# A nanobody against the HigA antidote protein

The starting design is a 114-residue nanobody (VHH) that lies against the helices and N-terminal loop of a bacterial HigA family addiction module antidote protein. All structures and outcomes here are computed, and none comes from an experiment.

Target sequence: MERRPVHPGSVFLEDVMKPLNLSVTDAARMLGVSRKTLSEFVNEKASLSPEMALRISKATNTSAESWLNMQLKLTIWNARQHEPDNVIPFPLAV

Starting nanobody: QVQLVETGGGLVQPGGSLRLSCTASGFTISNKYGTWYRQAPGKQRELVAVINNDGSRTNYTDSVRGRFTISRDNTKNMVYLQMNSLKPEDTAVYYCNVAGSGSWGQGTQVTVSS

A model of the two together, with the target as the first chain:
């Protein structure tokens, strides 16, 4: 049984924004994105893009890759909920 | 006062195990997320593992998946990181964070060396 992984947007909200007392409006301005873009991310409506990961990395001095790796786990988990069933394995030689 | 204290680090050989503990005092963690970060010398701090408030959901950075397990005990006000099959690249200072704590602690040093 696999549970849905924690969304990196929730981590950003809980670990970065709340301890620094940053509103979505202020954090979006400081990240250089629209308020809508950040709101969708922290409310788990949008995935973490590589560009947003770089912005978060610069703003927090944390590794962009570490954030993207968490998104990757969630992205694969989401895909597995509707796992493709129309794939024919490639034949192996010999 | 509000504090988070990381313990459990040390020197181990590759393939070894360590259990890190994060003890919260001055506030209750039961409605807050718990996270572990690490920072190796000369590198940025990286997000390692996260656990939500009741422990029903977790996430991990790819390099530790299958080897590290984050857990929590809300009755003891603690978050843990079980680290198995340790590798030299896991050498770092490990920091816990729980939303509402306000600042990073000193962390706990983990050194994996042959």
């Amino acid at each position: 049984m696999e549970r849905r992984p924690v969304h990196p947007g929730s981590v950003f909200l809980e670990d970065v924004m709340k301890p620094l007392n940053l509103s979505v409006t202020d954090a979006a301005r400081m990240l250089g994105v629209s308020r809508k873009t950040l709101s969708e991310f922290v409310n788990e409506k949008a995935s973490l893009s590589p560009e947003m990961a770089l912005r978060i990395s610069k703003a927090t001095n944390t590794s962009a890759e570490s954030w993207l790796n968490m998104q990757l786990k969630l992205t694969i988990w989401n895909a597995r909920q509707h796992e493709p069933d129309n794939v024919i394995p490639f034949p192996l030689a010999v | 006062q509000v504090q988070l204290v990381e313990t459990g680090g040390g020197l181990v050989q590759p393939g070894g195990s360590l259990r890190l503990s994060c003890t919260a005092s001055g506030f209750t963690i039961s409605n807050k997320y718990g996270t572990w970060y690490r920072q190796a010398p000369g590198k940025q701090r990286e997000l390692v593992a996260v656990i939500n408030n009741d422990g029903s959901r977790t996430n991990y950075t790819d390099s530790v998946r299958g080897r590290f397990t984050i857990s929590r005990d809300n009755t003891k006000n603690m978050v843990y990181l079980q680290m198995n099959s340790l590798k030299p690249e896991d050498t770092a200072v490990y920091y816990c964070n729980v939303a509402g704590s306000g600042s990073w602690g000193q962390g706990t040093q983990v050194t994996v060396s042959s």

Numbering runs sequentially along each chain, with no antibody scheme.

The nanobody's CDR2 follows the target's N-terminal loop, with Thr58 pairing backbone to backbone with target Val6. Binder Leu47, Val50 and Asn59 cover a hydrophobic patch that includes target Val6, Val11 and Met70. Nearby, binder Tyr33 rests on target Val6, Ser10 and Glu14, while binder Thr35 and Tyr37 hydrogen-bond to target Asp15. Framework residues Gln44 and Arg45 hold the target's loop from Asn61 to Ser63.

Each variant is built on the incumbent, the best design so far, and compared with it. All mutations are in the binder.

## Variant 1

With Tyr33 to Met and Thr35 to Tyr, the nanobody is predicted to bind far more weakly. No reliable pose emerges, so the new contacts are unknown. The small Thr35 had hydrogen-bonded to target Asp15, and tyrosine may be too bulky there, though the two mutations cannot be separated.

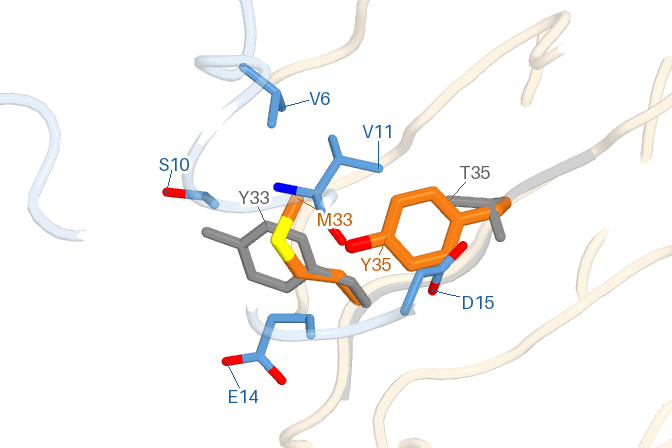
Tyr33 to Met and Thr35 to Tyr, laid onto the earlier pose near target Val6, Glu14 and Asp15, with old side chains gray, new ones orange and target residues blue. Each close-up shows one of several predicted models, with close polar atoms joined by dashes; the text counts only contacts that most of the models share.

## Variant 2

Tyr33 to Leu and Asn59 to Gln together are predicted to destabilize the complex greatly. Leu33 trades target Val6 for Val11. Gln59 keeps the hydrogen bonds to the backbone of target Val6 and Met70 but leaves Pro5, and binder Leu47 loses target Val11. New salt bridges to target Glu2 and Lys73 apparently do not offset the altered packing.

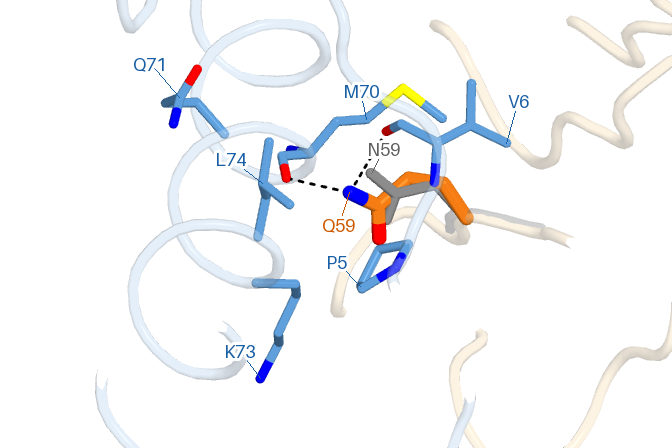
Asn59 to Gln, with target Pro5, Val6, Met70 and Lys73.

## Variant 3

This variant combines Thr35 to Ser, Val50 to Pro, Asn52 to Phe and Ser56 to Asn, and the modelled interaction gets much weaker. Its placement on the target is uncertain. Proline is a plausible culprit, since it suits a β-strand poorly and replaces a valine that covered target Val6, Val11 and Met70.

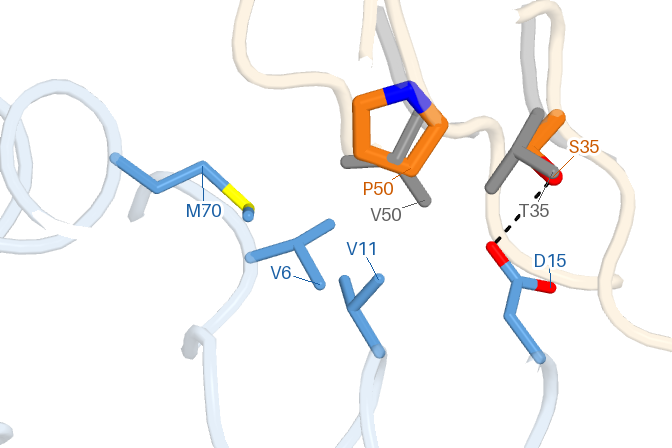
Val50 to Pro and Thr35 to Ser, with target Val6, Val11, Asp15 and Met70.

## Variant 4

Carrying Thr58 to Glu and Gly100 to Leu, the nanobody is predicted to bind more tightly and becomes the incumbent. Glu58 keeps the backbone pairing with target Val6. Gly100 had grazed target Pro19, while Leu100 finds no lasting partner. Binder Gln44 adds contacts with target Asn61 and Thr62, but nothing at the mutated positions explains the gain.

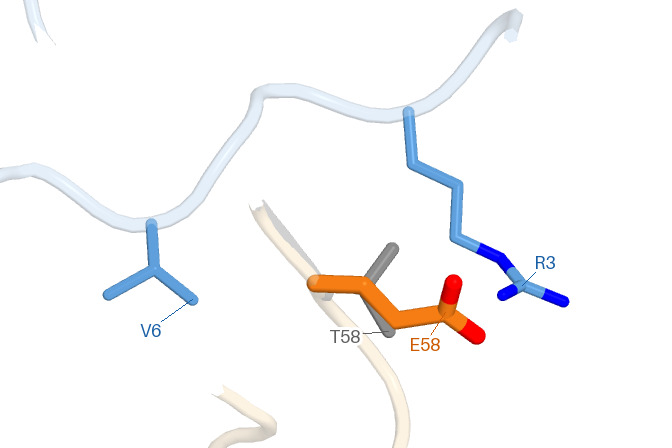
Thr58 to Glu, beside target Arg3 and Val6.

## Variant 5

Asn59 to Asp with Ser101 to Arg is predicted to destabilize the complex severely, and no dependable pose remains. Ser101 had no regular contact, whereas Asn59 hydrogen-bonded to the backbone of target Val6 and Met70. Aspartate cannot donate a side-chain hydrogen bond and is costly to bury, which makes it the likelier cause.

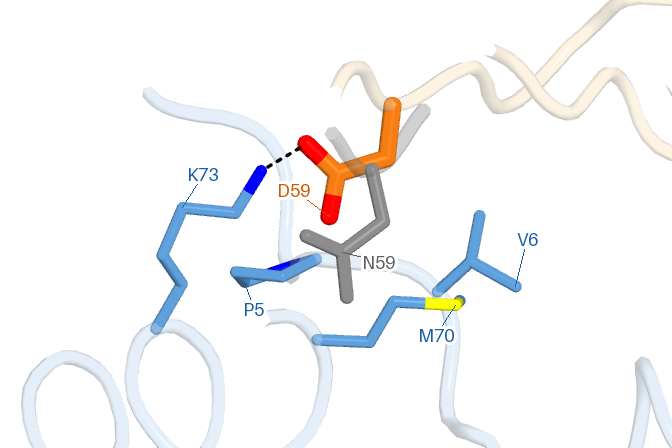
Asn59 to Asp, with target Pro5, Val6, Met70 and Lys73.

## Variant 6

After Tyr33 to Trp, Arg57 to Thr, Glu58 to Asp and Asn59 to Leu, the modelled interaction gets far weaker. The binder cannot be placed with confidence. Three of the mutations line the target's N-terminal loop, and leucine lacks the hydrogen-bonding amide of Asn59, but no single one can be blamed.

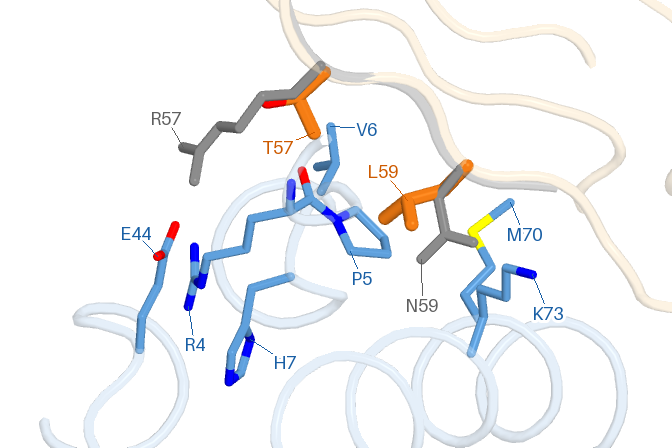
Asn59 to Leu and Arg57 to Thr, laid onto the earlier pose near target Arg4, Val6 and Met70.

## Variant 7

Arg57 to Tyr alone gives a nanobody predicted to bind much more weakly. Both side chains lie against target Arg4, and tyrosine removes a close pairing of positive charges, which might have been expected to help. The contacts do not account for the loss.

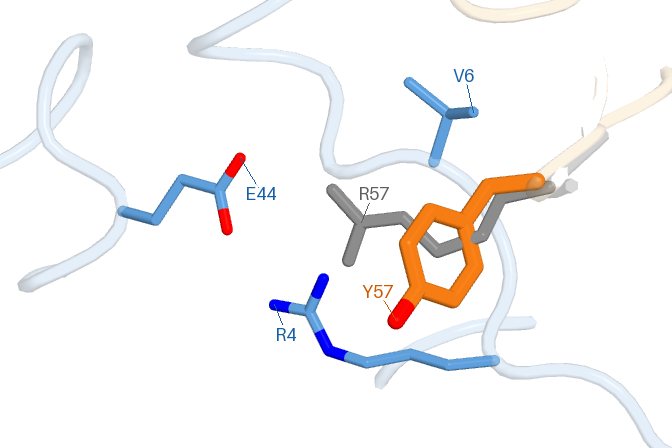
Arg57 to Tyr, with target Arg4, Val6 and Glu44.

## Variant 8

Ser101 to Asp leaves predicted binding essentially unchanged and is not kept. Serine had no stable partner, and aspartate only brushes target Leu20. This position probably lies far enough out to leave the charge in water.

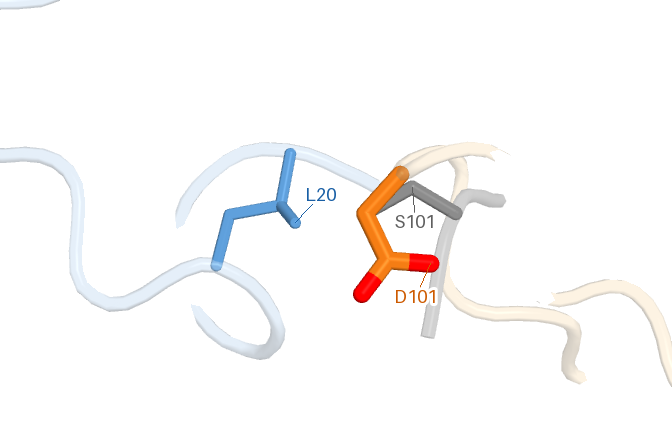
Ser101 to Asp, near target Leu20.

## Variant 9

With Tyr33 to Val, the modelled interaction is about as strong as before, and the incumbent stays. Valine gives up target Val6 and Ser10 but still touches Glu14 and adds a backbone hydrogen bond to it. Binder Lys32 gains a salt bridge to target Asp15 and binder Leu100 reaches target Leu20, perhaps balancing framework contacts lost at target Thr62 and Asn69.

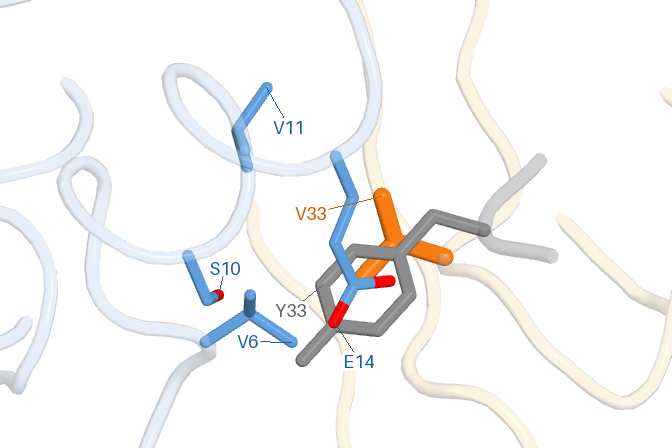
Tyr33 to Val, with target Val6, Ser10, Val11 and Glu14.

## Variant 10

The combination of Tyr33 to Leu, Asn52 to Phe, Glu58 to Thr and Ser101 to Leu is predicted to destabilize the complex sharply. Leu33 again shifts from target Val6 to Val11, Phe52 hardly reaches Val6, and Thr58 keeps its backbone pairing. Leu101 gains target Leu20, while binder Tyr37 and Gln44 lose contacts with target Thr62. Leu33 is shared with variant 2, a hint of its role but no proof.

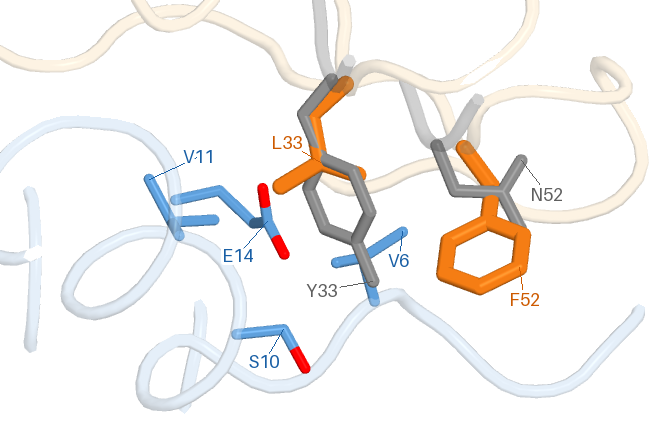
Tyr33 to Leu and Asn52 to Phe, with target Val6, Ser10, Val11 and Glu14.

## Variant 11

On its own, Tyr33 to Arg makes the modelled interaction much weaker. Arginine forms a salt bridge with target Glu14 and a hydrogen bond to Ser10, but binder Thr35 stops packing against target Asp15, and contacts with target Thr62 are lost. Since valine was tolerated, the cost may lie in fitting a long, charged side chain beside target Val6 more than in losing the ring.

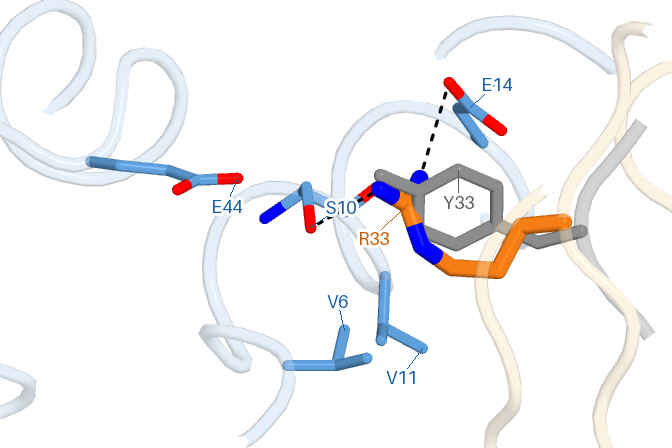
Tyr33 to Arg, with target Val6, Ser10, Glu14 and Glu44.

## Variant 12

Thr28 to Ser, Ser56 to Gln, Glu58 to Thr and Val98 to Arg are together predicted to stabilize the complex, making this the incumbent. Gln56 hydrogen-bonds to and lies along target Arg3, where serine made only a backbone hydrogen bond. Arg98 rests on target Val16, whereas valine had just grazed Asp15. Binder Arg57 gains hydrogen bonds to the backbone of target Arg4 and Pro5. Ser28 stays clear of the target and Thr58 keeps the backbone pairing, so positions 56 and 98 are the likelier contributors.

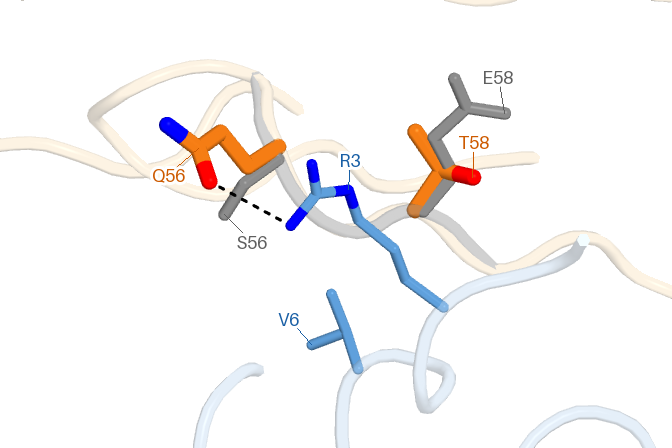
Glu58 to Thr and Ser56 to Gln, beside target Arg3 and Val6.

## Variant 13

With Tyr33 to Arg, Arg57 to Asn, Asn59 to Thr and Asn97 to Leu, the nanobody is predicted to bind far more weakly. Arg33 forms salt bridges with target Glu14 and Glu44, but Asn57 lacks the one Arg57 made to Glu44. Thr59 loses the hydrogen bond to target Met70, and binder Thr58 no longer pairs with target Val6. Leu97, like asparagine, only skims target Asp15. The loosened CDR2 probably adds to the cost already seen for Arg33.

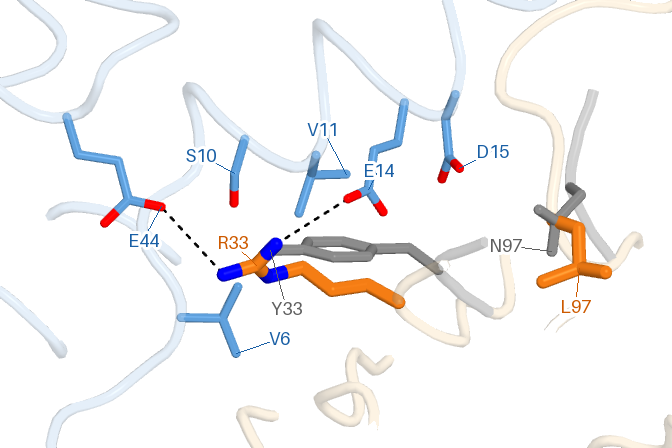
Tyr33 to Arg and Asn97 to Leu, with target Ser10, Glu14, Asp15 and Glu44.

## Variant 14

Arg98 to Phe is predicted to destabilize the complex substantially. Arginine lay against target Val16, while the ring makes only glancing contact with Asp15 and Pro19. A wholly nonpolar ring may be poorly suited to this spot beside an acidic residue.

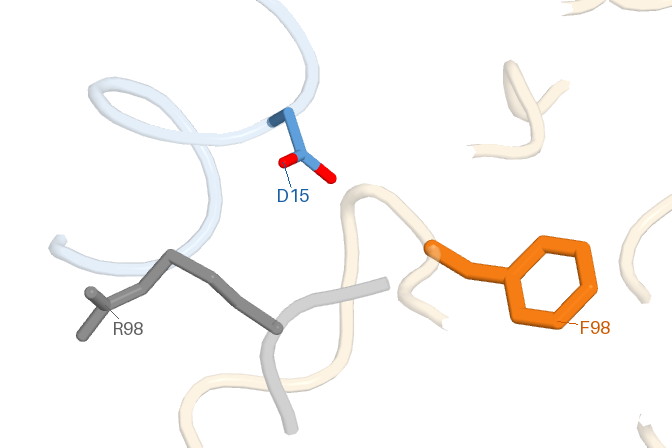
Arg98 to Phe near target Asp15, with the old binder laid onto the new pose.

## Variant 15

Gln56 to Ser and Leu100 to Asn make no appreciable difference to predicted binding, and neither is kept. Ser56 all but loses target Arg3, and binder Arg57 drops its hydrogen bond to target Pro5. Asn100 brushes target Val16 and Leu20 instead of Pro19. Unless the effects cancel, neither Gln56 nor Leu100 is essential.

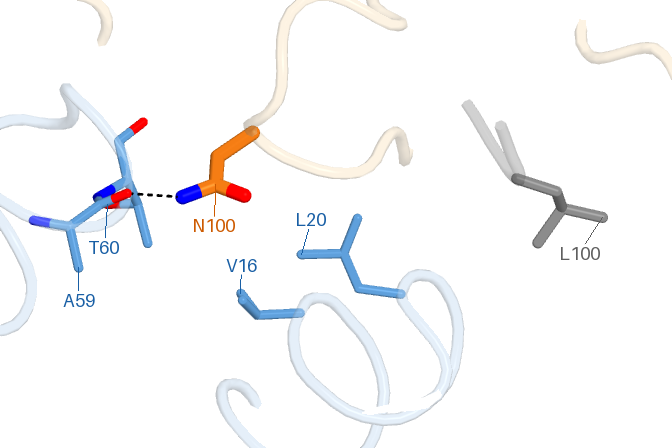
Leu100 to Asn near target Val16, Leu20 and Thr60, with the old binder laid onto the new pose.

## Variant 16

With Asn97 to Pro, the modelled interaction gets stronger, and this variant becomes the incumbent. Asparagine only grazed target Asp15, and proline makes no persistent contact. Elsewhere, binder Lys32 gains a salt bridge to target Asp15, Tyr33 a backbone hydrogen bond to target Glu14, and Ala99 a contact with target Pro19, although Tyr37 stops packing against Asp15. Proline restricts the backbone, so it may help by shaping the base of CDR3.

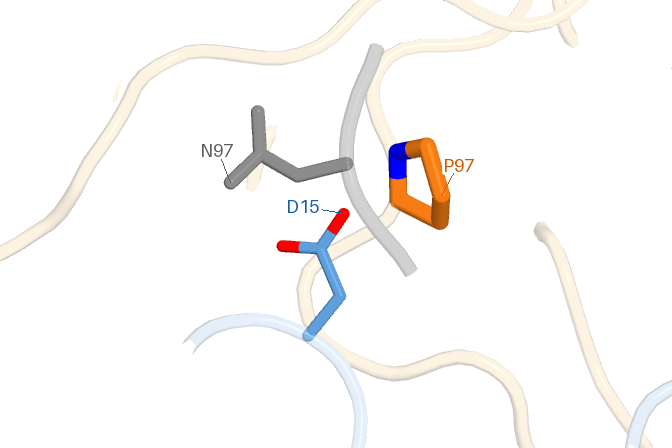
Asn97 to Pro, near target Asp15.

## Variant 17

Arg98 to His is predicted to bind about as tightly as the incumbent and is not adopted. In this background arginine only skims target Glu14, Asp15 and Pro19, while histidine settles against Pro19. Polarity may be what separates it from phenylalanine, though that was tried before Pro97 was present.

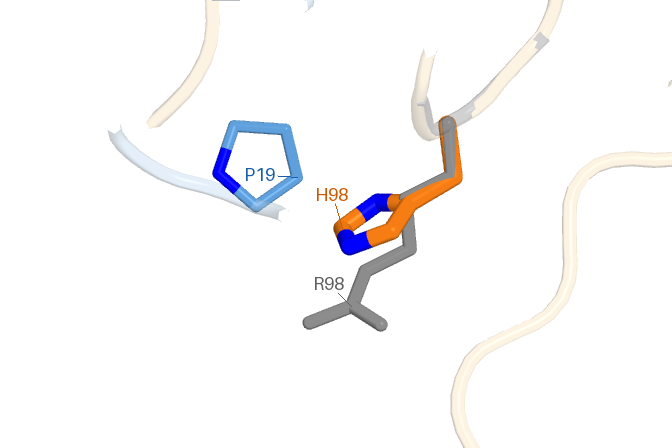
Arg98 to His, beside target Pro19.

## The final design

Variant 16 is the best overall and is predicted to bind much more tightly than the start, with a confidently modelled interface. It carries Thr28 to Ser, Ser56 to Gln, Asn97 to Pro, Val98 to Arg and Gly100 to Leu. In the final model, binder Leu100 pairs with the backbone of target Asp15 and packs against target Val16, Thr60 and Trp67.

Final nanobody: QVQLVETGGGLVQPGGSLRLSCTASGFSISNKYGTWYRQAPGKQRELVAVINNDGQRTNYTDSVRGRFTISRDNTKNMVYLQMNSLKPEDTAVYYCPRALSGSWGQGTQVTVSS

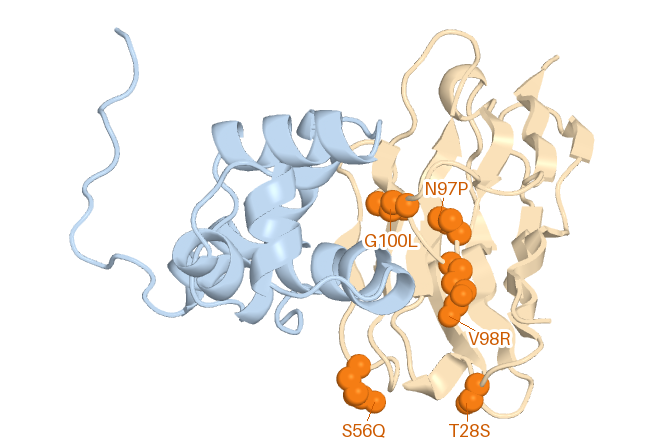
The final complex, with the target pale blue, the binder pale orange and side chains that differ from the start as orange spheres.

## What this target wants

The predictions favor keeping the core intact: hydrophobic binder Leu47 and Val50 over target Val6, Val11 and Met70, binder Thr35, Tyr37 and Lys32 as polar partners for target Asp15, and binder Gln44 and Arg45 on the loop around target Thr62.

Along the target's N-terminal loop, they favor binder Arg57, backbone pairing from Thr or Glu at 58, and the short amide of Asn59. Every variant that replaced Asn59 is predicted to bind far more weakly, though each carried other mutations. Binder position 33 suits Tyr or Val. In CDR3, the models favor Pro97 and polar Arg or His at 98, with some latitude at 100 and 101.

The predictions argue against Arg33, Tyr57 and Phe98 individually, and less certainly against Leu33, Tyr35 and Pro50. An added salt bridge or the removal of a like-charge pair does not by itself mean tighter predicted binding to this target.